Engineer: The target is the sulfur reduction protein DsrE from Acholeplasmataceae: MKVLFHIDEISKWSLLSANIKNILKENPSLSVSVVANAEAVDLFATQISLEKNVTYFVCNNALTSRKIDKTKLVSNIEITPSGVYKILLLQEEGYKYIKP

The starting nanobody, numbered sequentially, is: QVQLQESGGGLVQAGGSLRLSCAASGSTDGINYMGWYRQAPGKEREFVAGIFSDGLIVYADSVKGRFTISRDNDTVYLQMNSLKPEDTAVYYCAAYAIDLDNPDESYDYWGQGTQVTVSS

Folding the sequences together gives this model.
Amino acid sequence: MKVLFHIDEISKWSLLSANIKNILKENPSLSVSVVANAEAVDLFATQISLEKNVTYFVCNNALTSRKIDKTKLVSNIEITPSGVYKILLLQEEGYKYIKP
Amino acid sequence: QVQLQESGGGLVQAGGSLRLSCAASGSTDGINYMGWYRQAPGKEREFVAGIFSDGLIVYADSVKGRFTISRDNDTVYLQMNSLKPEDTAVYYCAAYAIDLDNPDESYDYWGQGTQVTVSS
């Protein structure tokens, strides 16, 4: 079973982290992905801690428009050209969409 | 429930400084994020700076190096230096809280806003 979390507000970071921990506690074999776009991409140029075994996609269009220095991004993320399009592609792959 | 009260807005010349305060009162134990947002006339509300309960701090790129967010208990401050006319907006304090009795539930709280006007 596959789940996709969408974050586009900075304030939801702690809720997102809690939701991921809770759903993996219910089912540890879930495939979990996160797509960040809009203002939430700023988080990935800070000292945040990523959840283990979760794939984080960060929207390049948002990084560029917000002028974020990509050399300051945390490790273990994937930059995707368009966050919205990545959400579409993941749903085509059978991911269930959740926005906290 | 949480109440937020902003203060410290006003009129200032370009290059000047202001310090905003946001005091949270009520059931504040569940607050895990407090932040500043601003809205200029005819524009969408935009993020300015935020601070999480674990000490993580995030800034909008447009204010990095000029604004500093800090926290003392349930009061959050925004020190705004080198102000520009583009910083003119109503500044809102927001808090994000988890329901301690039902942790899957969360609530957003907003202040009434404080006007910041930067004249050229």
């Amino acid at each position: 079973m596959k789940v996709l979390f969408h974050i586009d507000e900075i304030s939801k970071w702690s809720l997102l982290s809690a939701n991921i921990k809770n759903i993996l506690k219910e089912n540890p074999s879930l495939s979990v992905s996160v797509v960040a776009n809009a203002e939430a991409v700023d988080l990935f140029a800070t000292q945040i801690s990523l959840e283990k075994n979760v794939t984080y996609f960060v929207c390049n269009n948002a990084l560029t428009s917000r002028k974020i220095d990509k050399t300051k991004l945390v490790s273990n993320i994937e930059i995707t050209p368009s966050g919205v399009y990545k959400i579409l592609l993941l749903q085509e792959e059978g991911y269930k969409y959740i926005k906290p | 429930q949480v109440q937020l009260q902003e203060s410290g807005g006003g009129l200032v010349q370009a290059g000047g400084s202001l310090r905003l305060s946001c005091a949270a009162s009520g059931s504040t134990d569940g607050i895990n994020y407090m932040g500043w947002y601003r809205q200029a006339p005819g524009k969408e509300r935009e993020f300015v700076a935020g601070i999480f309960s674990d000490g993580l701090i995030v800034y909008a790129d447009s204010v990095k190096g000029r604004f500093t967010i800090s926290r003392d208990n349930d009061t959050v401050y925004l020190q705004m230096n080198s102000l520009k006319p583009e910083d003119t907006a109503v500044y809102y304090c927001a808090a994000y809280a988890i329901d301690l009795d039902n942790p899957d539930e969360s609530y957003d709280y907003w202040g009434q806003g404080t006007q910041v006007t930067v004249s050229s």

Analyst: Every structure and binding effect discussed here is computed, not measured.

Engineer: The first mutant has L56→K and Y59→G in the binder's CDR2. L56 rests against target Q47 and I48, while Y59 only grazes D42. What happens?

Analyst: Predicted affinity falls sharply from the starting design, our reference, and no reliable pose emerges. Lysine may suit the greasy I48 poorly, or glycine may loosen the backbone.

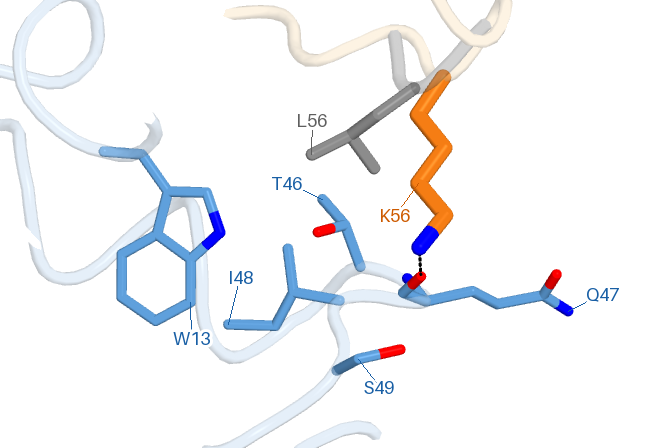
L56→K near target Q47 and I48, with the old side chain gray, the new one orange and target residues blue. Only one of the repeated predictions is pictured each time, with dashes for its possible hydrogen bonds; the discussion ignores those that don't recur across predictions.

Engineer: What about Y33→N with F52→L? In CDR1, Y33 lies against target S11, and in CDR2, F52 contacts the target's I10, W13 and L43.

Analyst: That pair is predicted to bind far worse, and its placement is uncertain. Both aromatic rings are gone, and smaller side chains probably cover this largely hydrophobic patch less well.

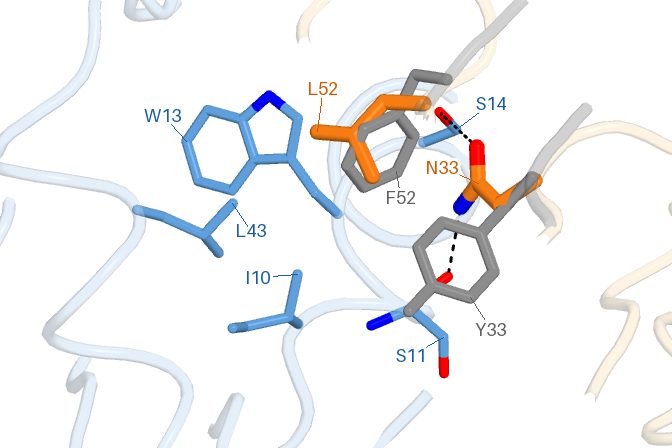
F52→L and Y33→N beside target I10, S11 and W13.

Engineer: Suppose F52→H comes with V58→N, replacing a CDR2 valine that touches target I10 and T46?

Analyst: The calculation strongly disfavors it and settles on no clear binding mode. Both mutations bring polar groups toward target I10, which cannot repay the cost of stripping away their water.

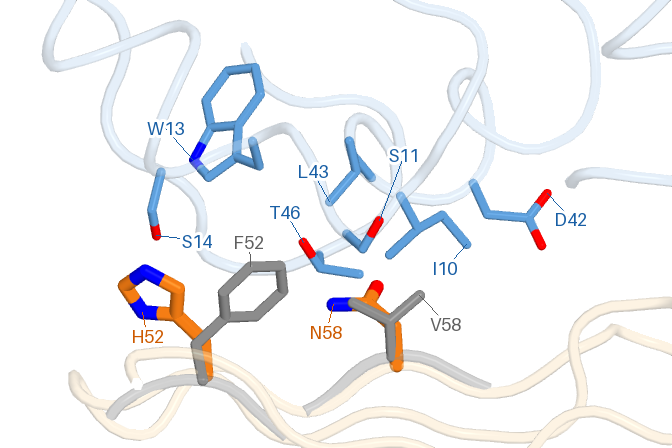
F52→H and V58→N, laid onto the reference pose, near target I10, W13 and T46.

Engineer: And Y33→F with L56→F, at the contacts with target S11 and with Q47 and I48?

Analyst: This mutant is predicted to bind worse, again without a dependable pose. The lost hydroxyl at 33 or the added bulk at 56 could be responsible.

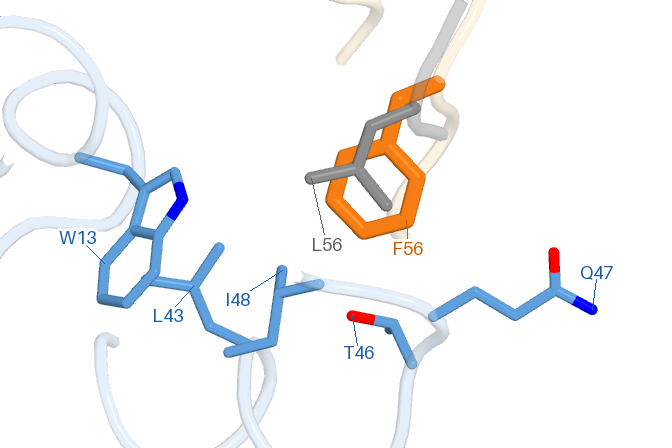
L56→F among target T46, Q47 and I48.

Engineer: Take N32→D and L100→S. N32, in CDR1, just brushes target S14, and L100, in CDR3, has no consistent contact.

Analyst: Predicted affinity rises, and this becomes the reference, with both mutations kept. D32 hydrogen-bonds to target S14, and the binder's D108 gains a salt bridge to target K12. A carboxylate is a good acceptor for a serine hydroxyl, which may explain some of the gain. S100 still makes no lasting contact, but an indirect contribution remains possible.

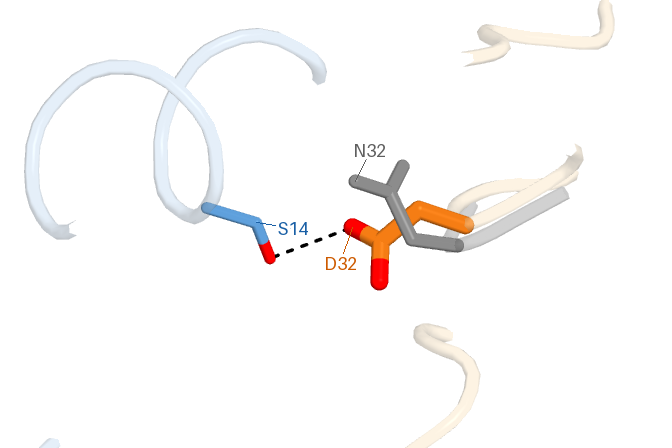
N32→D next to target S14.

Engineer: From there, what do D32→K and F52→H do? D32 has that bond to S14, and F52 now touches target I10, S11 and W13.

Analyst: Together they are predicted to be very harmful, leaving no trustworthy pose. Lysine cannot accept a hydrogen bond as aspartate does, and histidine again makes position 52 more polar.

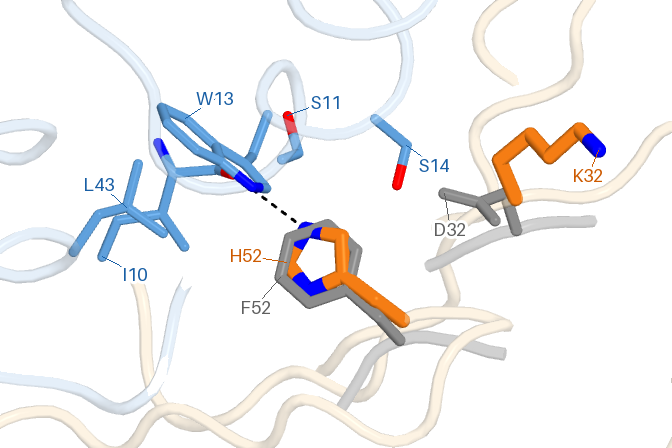
F52→H and D32→K near target I10, W13 and S14.

Engineer: How about I57→Q and D108→Y? I57, in CDR2, skims target T46, and D108, in CDR3, pairs with K12.

Analyst: Predicted affinity is essentially unchanged, so the reference stays. Q57 remains peripheral. Y108 hydrogen-bonds to target E9 and S11 and lies against both, as well as K12. Those contacts plausibly make up for the lost salt bridge.

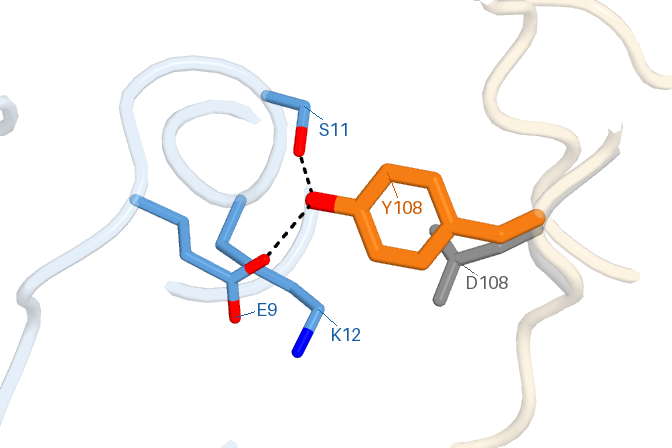
D108→Y with target E9, S11 and K12.

Engineer: What if Y33→R and D108→I replace the residues facing target S11 and K12?

Analyst: Predicted affinity drops steeply, and the docking is unresolved. Isoleucine offers neither aspartate's charge nor tyrosine's hydroxyl, and a flexible, charged arginine may be a poor substitute for the ring at 33.

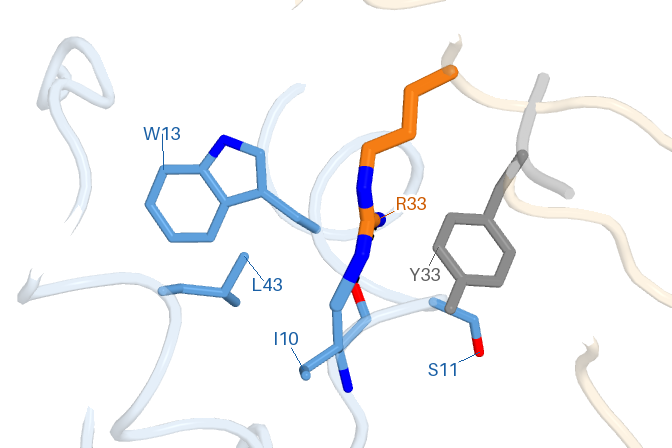
Y33→R near target I10, S11 and W13.

Engineer: Consider Y33→L with V58→S. Y33 sits on target S11, and V58 now meets I10, D42 and T46.

Analyst: The mutant is strongly disfavored by the calculation, with no convincing pose. Serine offers less nonpolar surface to target I10, and leucine lacks tyrosine's flat face; either could matter.

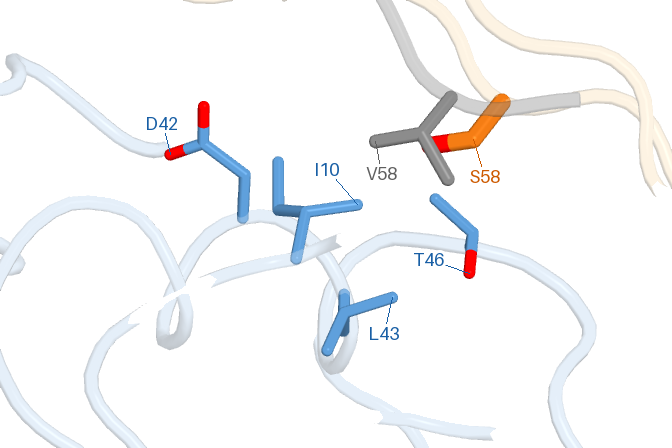
V58→S beside target I10, D42 and T46.

Engineer: And F52→Y with D108→K, changing the ring against target I10, S11 and W13 and the partner of K12?

Analyst: It is predicted to bind worse. Y52 stays against target I10 and W13 and hydrogen-bonds to the I10 backbone, while K108 forms a salt bridge with E9. New bonds need not be a net gain: the hydroxyl may be costly to bury, and the lysine may be repelled by target K12.

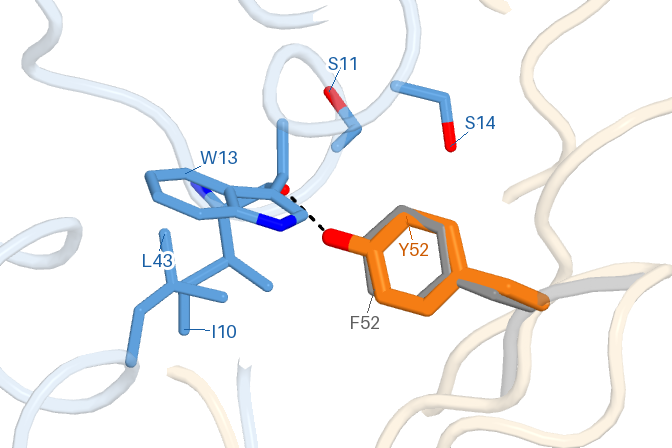
F52→Y near target I10 and W13.

Engineer: What comes of Y33→H and F52→R, where the two rings cover target I10, S11 and W13?

Analyst: A large fall in predicted affinity, and no well-defined complex. Arginine would put a charge against hydrophobic side chains, a likely penalty, though the smaller ring at 33 may also hurt.

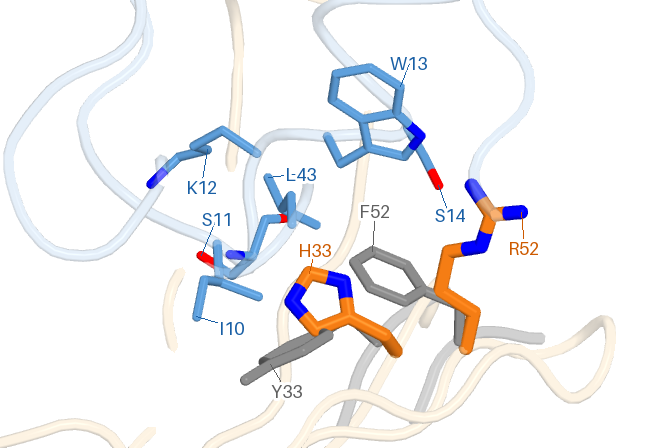
F52→R and Y33→H, laid onto the reference pose, near target I10, S11 and W13.

Engineer: Now I57→V and S106→L. I57 has slight contact with target T46, as does S106, in CDR3, with K12 and L15.

Analyst: The pair is predicted to be harmless but no help, and is not kept. V57 stays marginal, while L106 settles against target K12 and L15. The binder's Y96 loses those same contacts, and F52 loses target S11, so the leucine seems to trade one set of contacts for another.

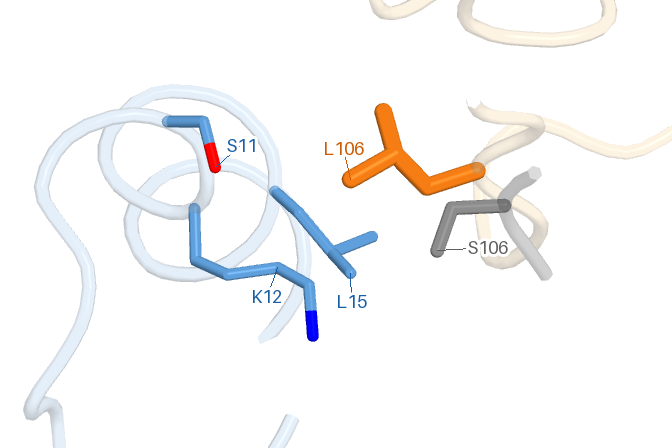
S106→L by target K12 and L15.

Engineer: What about reverting with D32→N, at the bond to target S14, alongside F52→E at the I10 and W13 patch?

Analyst: This is predicted to bind much worse, and its orientation is in doubt. Asparagine at 32 gave a credible pose in the starting design, so suspicion falls mainly on glutamate, whose charge suits that patch poorly.

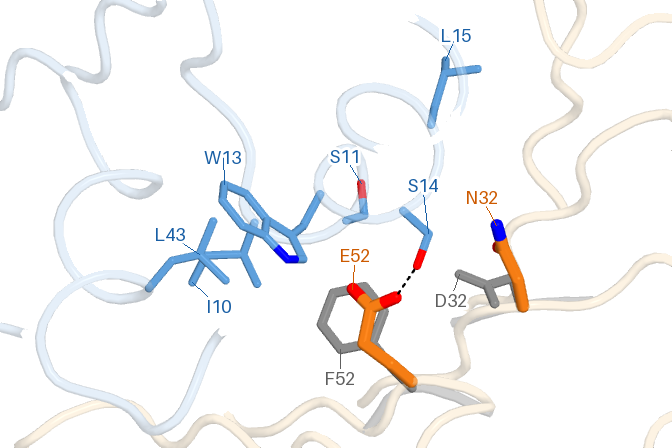
F52→E and D32→N near target I10, W13 and S14.

Engineer: Suppose Y33→L, opposite target S11, is paired with V58→H, opposite I10, D42 and T46?

Analyst: The calculation weighs heavily against it and gives no secure pose. Histidine is bulkier and more polar than valine and may not fit, but the loss of Y33 clouds that reading.

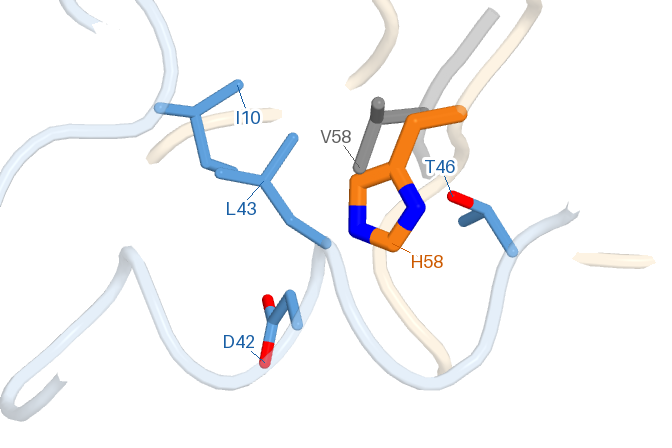
V58→H among target I10, D42 and T46.

Engineer: Try Y96→N and D101→E, both in CDR3. Y96 presses on target S11, K12 and L15, while D101 has no regular partner.

Analyst: Predicted affinity rises substantially, and both mutations pass into a new reference. N96 only grazes target S11 and K12, and E101 remains without a steady contact. However, the binder's I98 and S106 now lie against target L15, and F52 exchanges S11 for L43. Removing the bulky tyrosine may let the loop seat better, although neither mutation appears alone to confirm that.

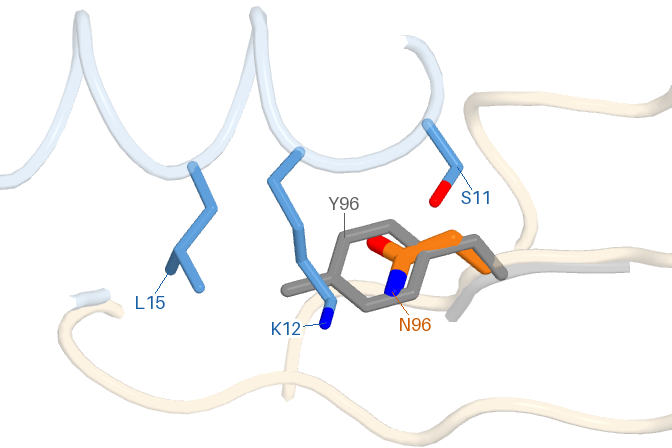
Y96→N near target S11, K12 and L15.

Engineer: On that reference, how do Y33→S and L56→N fare? Y33 now touches target I10 and S11, and L56 still meets Q47 and I48.

Analyst: They are predicted to be severely harmful. S33 hardly reaches target S11, N56 hydrogen-bonds to T46 instead, and D108 loses its salt bridge to K12. The binder's D32 gains packing on target S14, and its Y37 gains a hydrogen bond to E39. These additions apparently cannot replace what is lost.

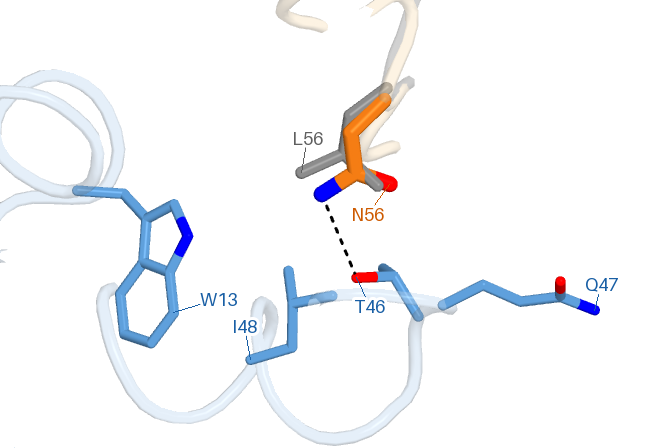
L56→N beside target T46, Q47 and I48.

Engineer: And L56→F with E105→Y? L56 lies on target Q47 and I48, and E105, in CDR3, lightly touches L15.

Analyst: Predicted affinity falls, so the reference holds. F56 contacts target L43, T46 and I48, while Y105 still only skims L15. Meanwhile F52 loses target L43 and I98 loses L15. The larger ring may displace its neighbor, which would fit the earlier F56 mutant, though Y105 could share the blame.

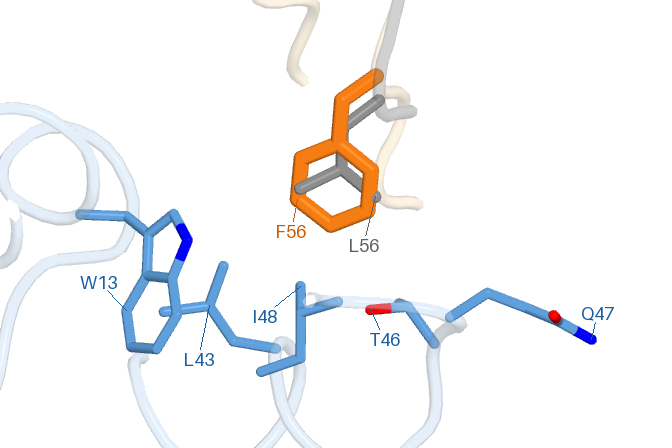
L56→F among target L43, T46 and I48.

Engineer: Which design is best overall?

Analyst: The one carrying N32→D, Y96→N, L100→S and D101→E. It is predicted to bind far better than the start, with a confidently modelled interface: QVQLQESGGGLVQAGGSLRLSCAASGSTDGIDYMGWYRQAPGKEREFVAGIFSDGLIVYADSVKGRFTISRDNDTVYLQMNSLKPEDTAVYYCAANAIDSENPDESYDYWGQGTQVTVSS

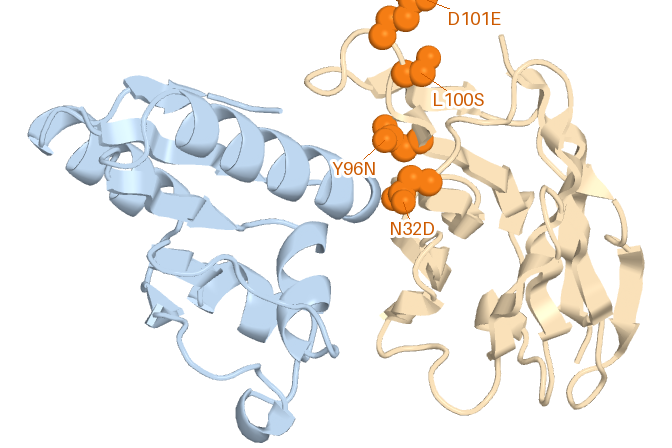
The final complex, with the target pale blue, the binder pale orange and side chains differing from the start as orange spheres.

Engineer: So what does this target want from a binder?

Analyst: The predictions favor nonpolar cover for the target's I10, W13 and L43. The binder's F52 meets that whole patch, with Y33, V58 and framework F47 also against I10, and L56 beside them on target Q47 and I48. That suggests phenylalanine at 52, tyrosine at 33 and modest aliphatic side chains at 56 and 58. Every mutant altering one of these is disfavored, though always with a second mutation present.

Around that core, the predictions favor polar partners: binder D32 for target S14, D104 for N22, and D108 for K12, despite the like charge of target E9 nearby. Tyrosine appears tolerable at 108, and position 57 seems permissive. In CDR3, the best design has a smaller residue at 96, with I98 and S106 against target L15.

The things to avoid appear to be charged or polar replacements in the hydrophobic core, extra bulk at 56, and new hydrogen bonds bought at the cost of existing packing.